Side-chain replacements in a minibinder against a fimbrial protein

Target, a fimbrial protein from Enterobacteriaceae (possibly one domain of it): MKTRMTLILSALAGGLTLLSSPIRAEDIPIKITGTVQVPPCKINNNTDFNVPFGKISLQKVDGRNYAQPTTVEVSCEYFKGRPYIRLSGGTGQLSGAPDNVLKTTGANPETLGIALYQGDSVDTSSPLKIGAGEQGQLGYEIKKGLSASNTQKSQFTFTAVPYKLGSADLNAGTFSASITMSISYQ

Starting binder, 64 residues: MEEFLEELKKAGMGDGFLESLKILEDDPDEFARDFFENLISNFPEELKEKIRAIFEKYMKKRNQ

Folding the sequences together gives this model.
């Protein structure tokens, strides 16, 4: 008795569904997705910036001598919240050195680096660290070196200094390092 | 060296810039000039001219 009633209902439902077919053609779910991102600040009017050291004495490379404080212009369309700086790409981190030391190319690629610090001095309590940081790939919070926070126009000051990994003597020759800098508020 | 740093401080240079210049006292003239020019290379030209005058006064004095 139950089986006979079920078969009749199934046959009718099946036939009507095939003739109508509204689910097959007209009923496509639409995904609405997006990412709300904080646009990065413009640094040096989106132009490359050089920190030239010139001629330095290899015997005097101690992580403090030949330090070069450098100031760049910063322009932000969005400037609410906390400022972050990300250093990425380029020559990258010197393997075996602290995480604020850029690798160089040239005469001493495994031993000569460029240490980076926030602010206008070699301040080991305020390293300018390389990497994605802890906040959604934004890098690390800026603690020092901004001329003003939460404003459209400001300046960021950092210090670059030649750094020797280990105790071996450096070879005479050229050196170069590079990094991409990105500043944003979150 | 003290006069040089004091004149730069009066010209508005920060403590980090002043500290970076102390190495010049021990370098030969050619190296000192090269490092100084690279250190200021990104400064506005008007500021460079002002600071160069202070630097040349220092270089003359240290060679006496």
């Amino acid at each position: 008795m139950k089986t006979r009633m079920t078969l009749i209902l199934s046959a009718l439902a099946g036939g009507l569904t095939l003739l109508s077919s509204p689910i097959r053609a007209e009923d496509i779910p639409i995904k609405i997705t997006g990412t709300v991102q904080v646009p990065p600040c413009k640094i040096n009017n989106n132009t490359d910036f050089n920190v030239p050291f010139g001629k330095i004495s290899l015997q005097k490379v101690d992580g403090r001598n030949y330090a070069q404080p450098t100031t760049v212009e910063v322009s932000c369309e969005y400037f609410k919240g906390r400022p972050y700086i990300r250093l990425s790409g380029g020559t990258g981190q010197l393997s075996g050195a602290p995480d604020n030391v850029l690798k160089t190319t040239g005469a001493n690629p495994e031993t000569l680096g460029i240490a980076l610090y926030q602010g206008d001095s070699v301040d080991t309590s305020s390293p300018l660290k390389i990497g994605a940081g802890e906040q959604g790939q934004l890098g690390y919070e800026i603690k020092k070196g901004l001329s003003a926070s939460n404003t459209q126009k400001s300046q960021f000051t950092f210090t670059a200094v030649p750094y020797k990994l280990g105790s071996a003597d450096l070879n005479a020759g050229t050196f170069s390092a590079s990094i991409t800098m990105s500043i944003s508020y979150q | 060296m003290e006069e040089f740093l004091e004149e730069l401080k009066k010209a508005g240079m920060g403590d980090g810039f002043l500290e970076s210049l102390k190495i010049l006292e021990d370098d030969p003239d050619e190296f000192a000039r090269d490092f100084f020019e690279n250190l200021i290379s990104n400064f506005p030209e008007e500021l460079k001219e002002k600071i160069r005058a202070i630097f040349e006064k220092y270089m003359k004095k240290r060679n006496q």

The site lay mostly on target loops, taking in Asn50 to Ser57, Lys60, Asn65 to Pro69, and Asp120. It offered exposed backbone, two lysines and the rings of Pro52, Phe53 and Tyr66, which the binder met chiefly with helices 2 and 3. All structures and binding effects here came from computation, not experiment. Each mutant was made from and compared with the current lead, initially the starting binder.

Replacing binder Gly16 with Asn was predicted to weaken binding. This helix 2 glycine had only grazed target Pro69 and Asp120, and the mutant could not be placed reliably. There may have been little room for a side chain.

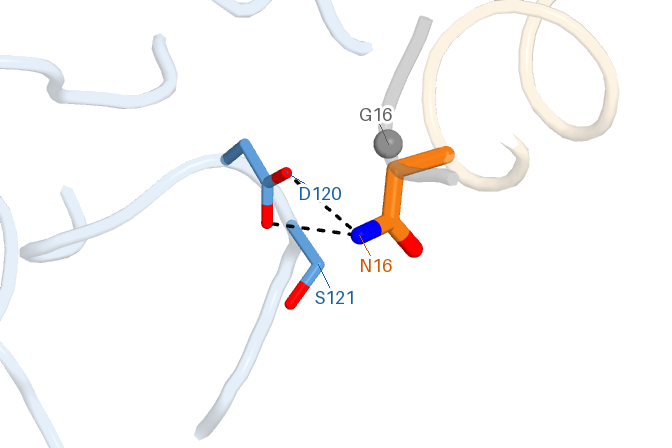
Gly16 to Asn near target Asp120 and Ser121, with the old side chain gray, the new one orange and target residues blue. Each close-up shows one of several predicted models, with close polar atoms joined by dashes; the discussion ignores those that don't recur across predictions.

Changing Phe17 to Leu and Ser20 to Asp in helix 2 had a negative predicted effect. Phe17 had brushed target Pro69, while Ser20 had hydrogen-bonded to the backbone of target Ala67. No dependable complex emerged. Aspartate cannot donate a hydrogen bond as serine does, but either replacement could have been responsible.

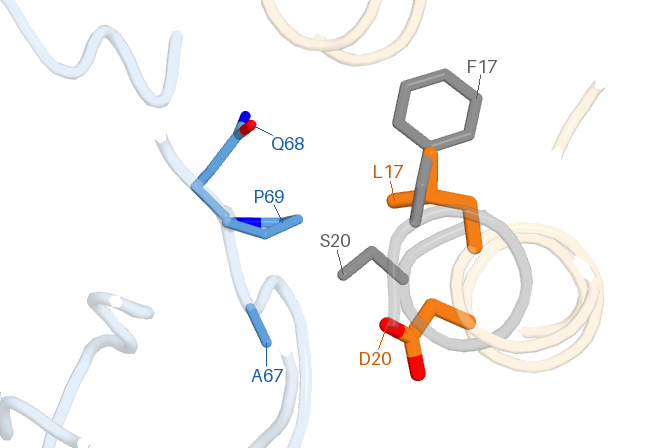
Ser20 to Asp and Phe17 to Leu beside target Ala67, Gln68 and Pro69.

With Asn38 to Trp and Asn42 to Leu, predicted affinity fell. Asn38 in helix 3 had rested against target Pro52, Phe53 and Gly54, while Asn42 in the following loop had touched target Phe49 and hydrogen-bonded to the Asn50 backbone. The mutant's position was uncertain, perhaps because this stretch suited compact polar groups better than hydrophobic bulk.

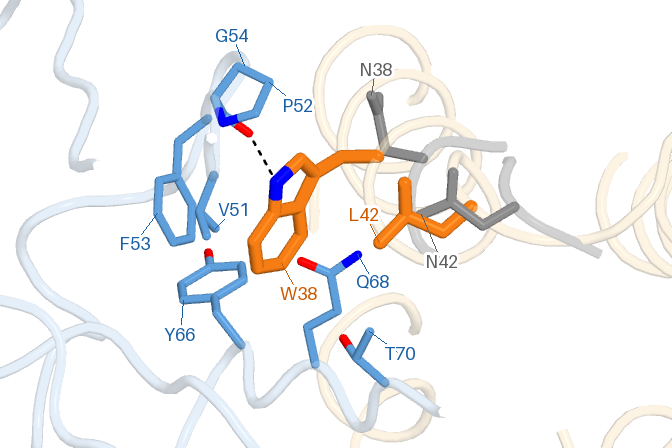
Asn38 to Trp and Asn42 to Leu, with target residues including Pro52, Phe53 and Gly54.

Glu30 to Arg in helix 3 was predicted to diminish binding. The glutamate had formed a salt bridge with target Lys55, and the mutant found no convincing fit. A positive charge facing that lysine was probably repelled.

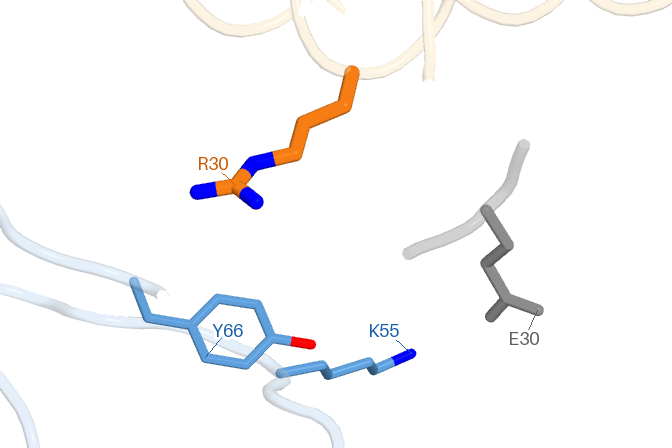
Glu30 to Arg, laid onto the earlier design's pose, near target Lys55 and Tyr66.

A mutant combining Ile23 to Val and Phe31 to Leu was predicted to bind more tightly and became the current lead. In helix 2, Ile23 had leaned on target Lys60, Asn65 and Tyr66; valine kept the latter two contacts and made a backbone hydrogen bond with Lys60. In helix 3, Leu31 lay against target Lys55, as phenylalanine had. Binder Phe35 also reached target Gln68, while binder Asn38 left target Gly54. The smaller side chains may have let the helices settle better, though neither was tested alone.

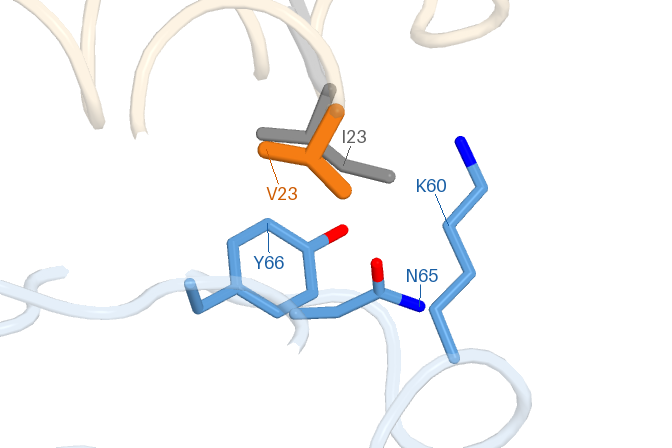
Ile23 to Val beside target Lys60, Asn65 and Tyr66.

Leu39 to Ser in helix 3 left predicted affinity about the same and was not kept. Packing against target Gln68 gave way to a hydrogen bond with it, and binder Leu31 reached target Ser57. However, binder Ser20 and Val23 lost their hydrogen bonds to target Ala67 and Lys60, so gains and losses may have cancelled.

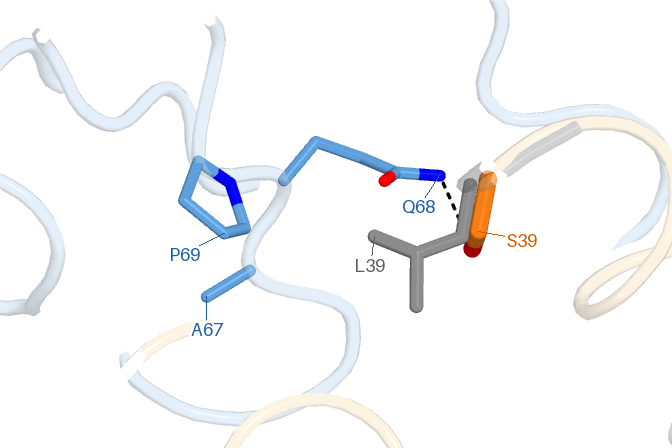
Leu39 to Ser beside target Ala67, Gln68 and Pro69.

Together, Phe17 to Met, Glu30 to Pro and Leu39 to Ser were predicted to boost binding, and all were carried forward. Flexible Met17 nestled against target Pro69, which phenylalanine had hardly reached. Ser39 hydrogen-bonded to target Gln68, this time without losses elsewhere. Pro30 made no lasting target contact, so the salt bridge to target Lys55 appeared dispensable in this combination. No single replacement could be credited.

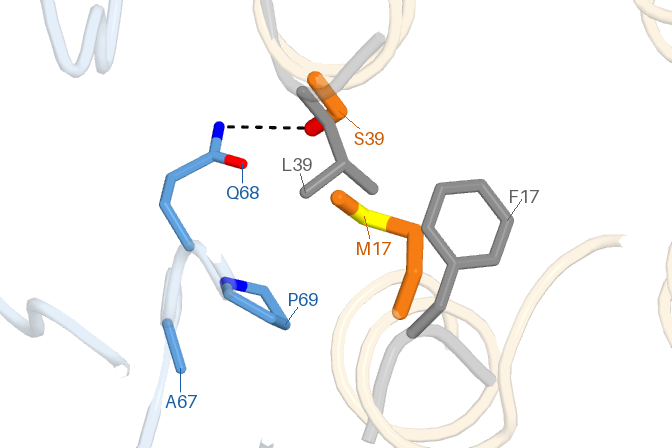
Leu39 to Ser and Phe17 to Met with target Ala67, Gln68 and Pro69.

Predicted affinity fell sharply with Asp26 to Trp, Asn38 to Lys and Ser39 to Gln. Loop residue Asp26 had skimmed target Lys60, Asn38 had lain against target Pro52 and Phe53, and Ser39 had bonded to target Gln68. No trustworthy arrangement resulted. Added bulk, or a more positive binder facing the target's lysines, could explain the loss.

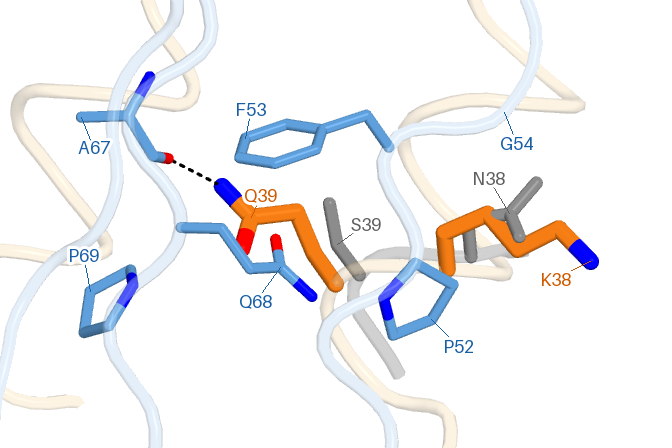
Asn38 to Lys and Ser39 to Gln, with target residues including Pro52, Phe53 and Gln68.

Val23 to Asn was predicted to weaken binding greatly. Asparagine retained the backbone hydrogen bond with target Lys60 and the contact with Asn65, but no longer touched target Tyr66. This suggested that nonpolar packing against the tyrosine was the position's main contribution.

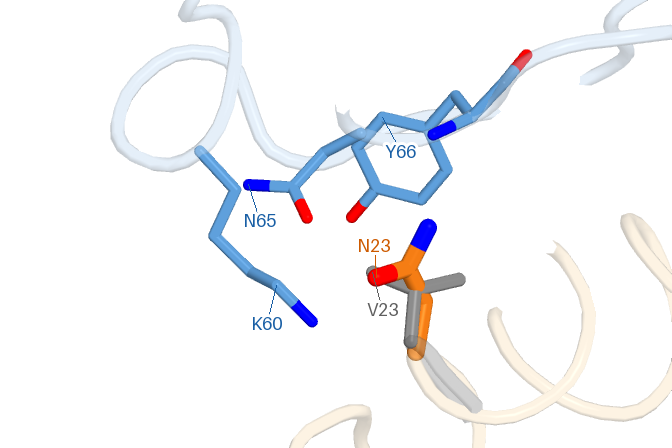
Val23 to Asn beside target Lys60, Asn65 and Tyr66.

The predicted effect of Met13 to Leu was neutral, and methionine stayed. Neither side chain held a steady contact with the target from this binder loop.

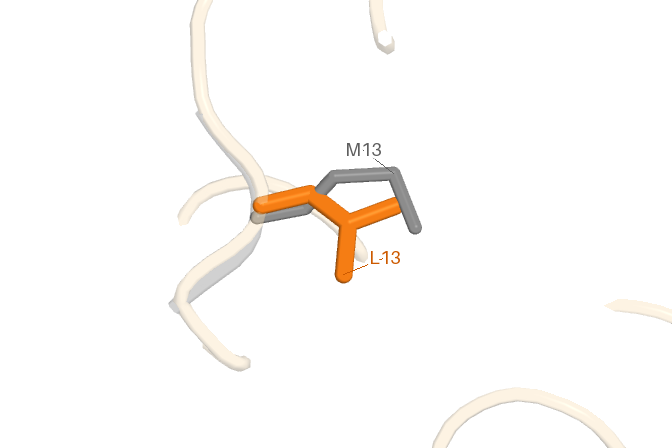
Met13 to Leu, with no target residue close enough to draw.

Returning Val23 to Ile made little difference to predicted binding, so valine remained. Isoleucine lost the contacts with target Lys60 and Asn65 but still covered Tyr66, and binder Asp26 picked up a backbone hydrogen bond with Lys60. Either branched hydrocarbon seemed able to serve the tyrosine.

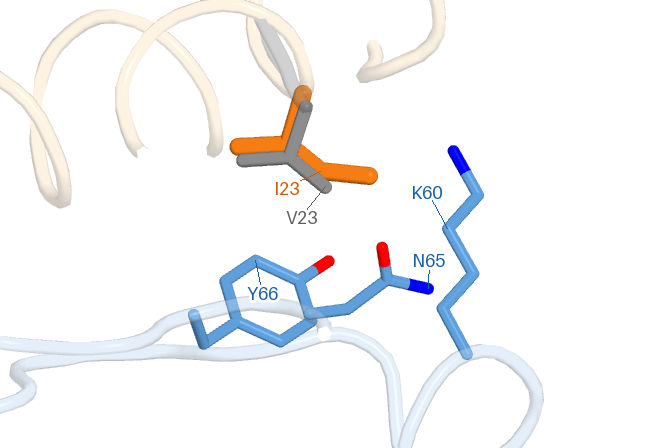
Val23 to Ile beside target Lys60, Asn65 and Tyr66.

The mutant carrying Gly16 to Ser, Asp27 to Tyr and Ser41 to Asn was predicted to bind far more weakly. In the current lead, Gly16 made a backbone hydrogen bond with target Asp120, and loop residue Asp27 formed both a salt bridge with target Lys60 and a hydrogen bond with Tyr66. Ser41 scarcely met target Pro52. The mutant's placement was unresolved; losing the carboxylate and crowding the glycine position were both plausible causes.

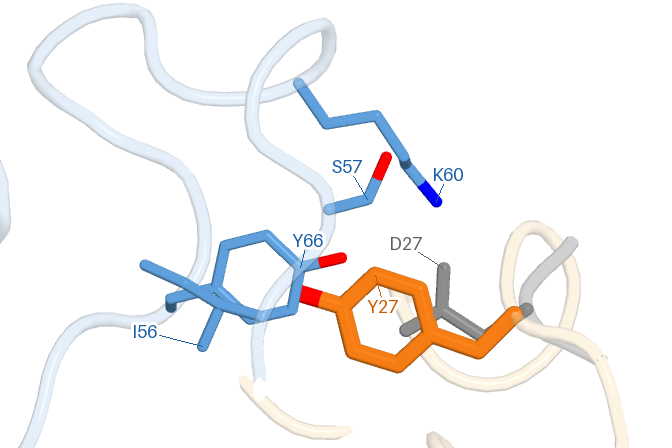
Asp27 to Tyr, laid onto the earlier design's pose, near target Ile56, Ser57, Lys60 and Tyr66.

Met17 to Ile with Ser39 to Asp had a strongly negative predicted effect. The old residues had engaged target Pro69 and Gln68, and no reliable model showed where the new ones sat. Isoleucine may have lacked methionine's reach, or aspartate's charge may have been costly to bury.

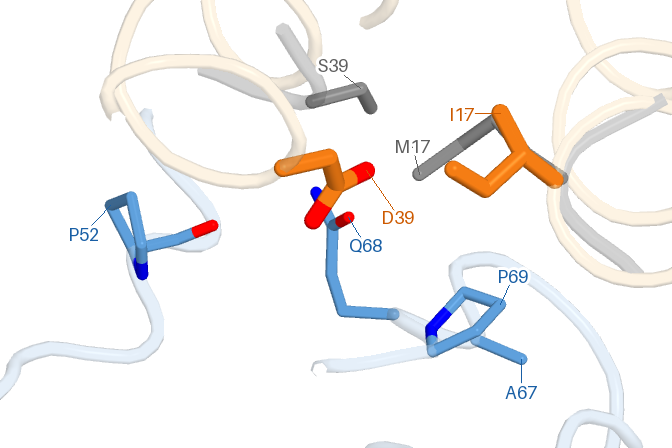
Met17 to Ile and Ser39 to Asp, laid onto the earlier design's pose, near target Pro52, Ala67, Gln68 and Pro69.

Pairing Asp34 to Gln with Ser39 to Gly was predicted to diminish binding severely. Asp34 in helix 3 had pressed against target Lys55 and hydrogen-bonded to its backbone. The mutant had no clear bound position. Glutamine removed a negative charge near that lysine, while glycine removed the hydroxyl available to target Gln68 and may have loosened the helix.

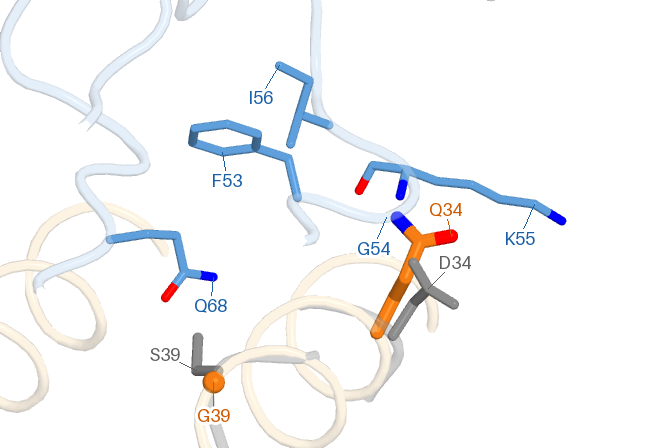
Asp34 to Gln and Ser39 to Gly, laid onto the earlier design's pose, with target residues including Gly54, Lys55 and Gln68.

With Ile51 to Ser, predicted affinity rose, and the mutant became the current lead. Neither residue at this position in binder helix 4 touched the target consistently, so the contacts did not explain the gain.

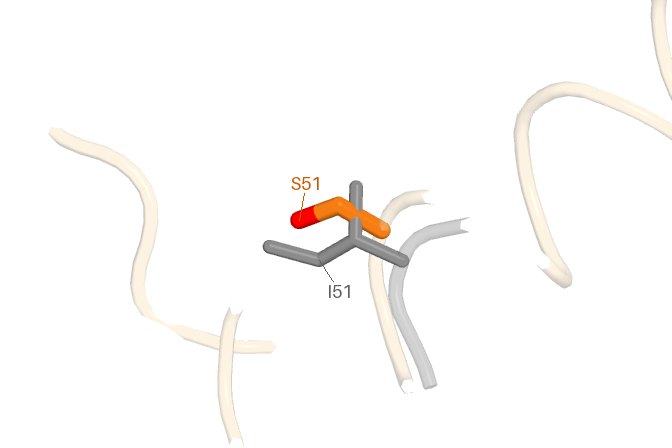
Ile51 to Ser, with no target residue near enough to draw.

Leu24 to Ile in helix 2 was predicted to strengthen binding and was kept. Neither isomer made a persistent target contact. An indirect effect on neighbouring binder Val23 was conceivable, but the contacts gave no evidence for it.

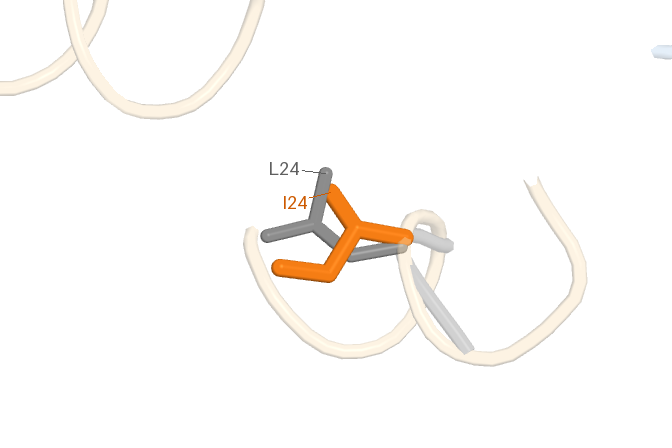
Leu24 to Ile, with no target residue within drawing range.

Restoring Val23 to Ile and Leu31 to Phe made predicted affinity fall steeply. Ile23 touched target Lys60, Asn65 and Tyr66, but the backbone hydrogen bond with Lys60 passed to binder Asp26. Phe31 lay against target Lys55 and Ile56, whereas leucine had met Ser57, and binder Gly16 lost its bond to target Asp120. Since Ile23 alone had been neutral in an earlier lead, the larger ring or the combined bulk may have shifted the binder.

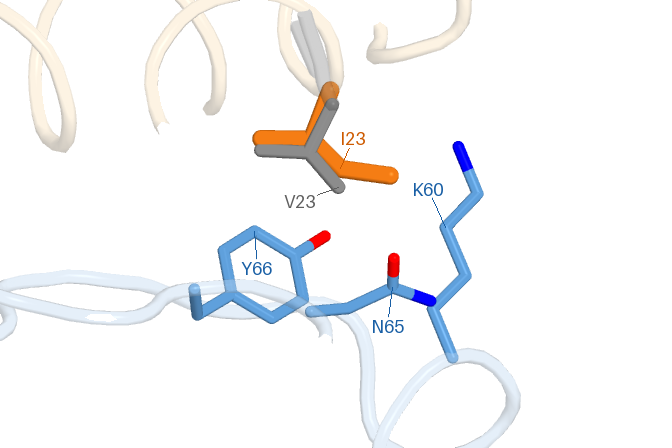
Val23 to Ile with target Lys60, Asn65 and Tyr66.

The best design overall carried Phe17 to Met, Ile23 to Val, Leu24 to Ile, Glu30 to Pro, Phe31 to Leu, Leu39 to Ser and Ile51 to Ser. It was predicted to bind far more tightly than the starting binder, through a confidently modelled interface.

Final sequence: MEEFLEELKKAGMGDGMLESLKVIEDDPDPLARDFFENSISNFPEELKEKSRAIFEKYMKKRNQ

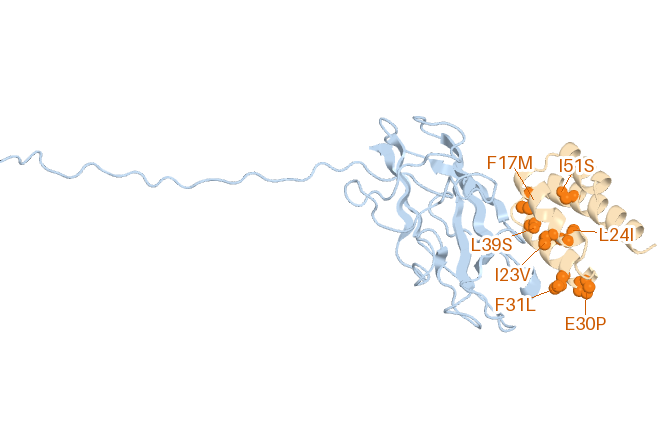
The whole final complex, with the target pale blue, the binder pale orange and side chains that differ from the start as orange spheres.

For this target, the predictions favored moderately sized nonpolar side chains at binder positions 17, 23 and 31: methionine against target Pro69, valine against Asn65 and Tyr66, and leucine against Ser57. Binder Phe35, never varied, covered target Tyr66 and Gln68. The favored design also used small or compact polar residues, with binder Gly16, Ser20, Asp34, Ser39 and Asn42 hydrogen-bonding to target Asp120, Ala67, Lys55, Gln68 and Asn50, respectively. Binder Asn38 rested on target Pro52 and Phe53, and the binder's acidic Asp26 and Asp27 paired with target Lys60. Ile24 and Ser51 were preferred in the binder despite lacking steady target contacts.

The predictions argued most directly against asparagine at binder positions 16 and 23 and arginine at 30. Less certainly, because the replacements came in combinations, they disfavored bulky residues at 31 and 38, removal of the aspartates at 26, 27 and 34, and glutamine, aspartate or glycine at 39.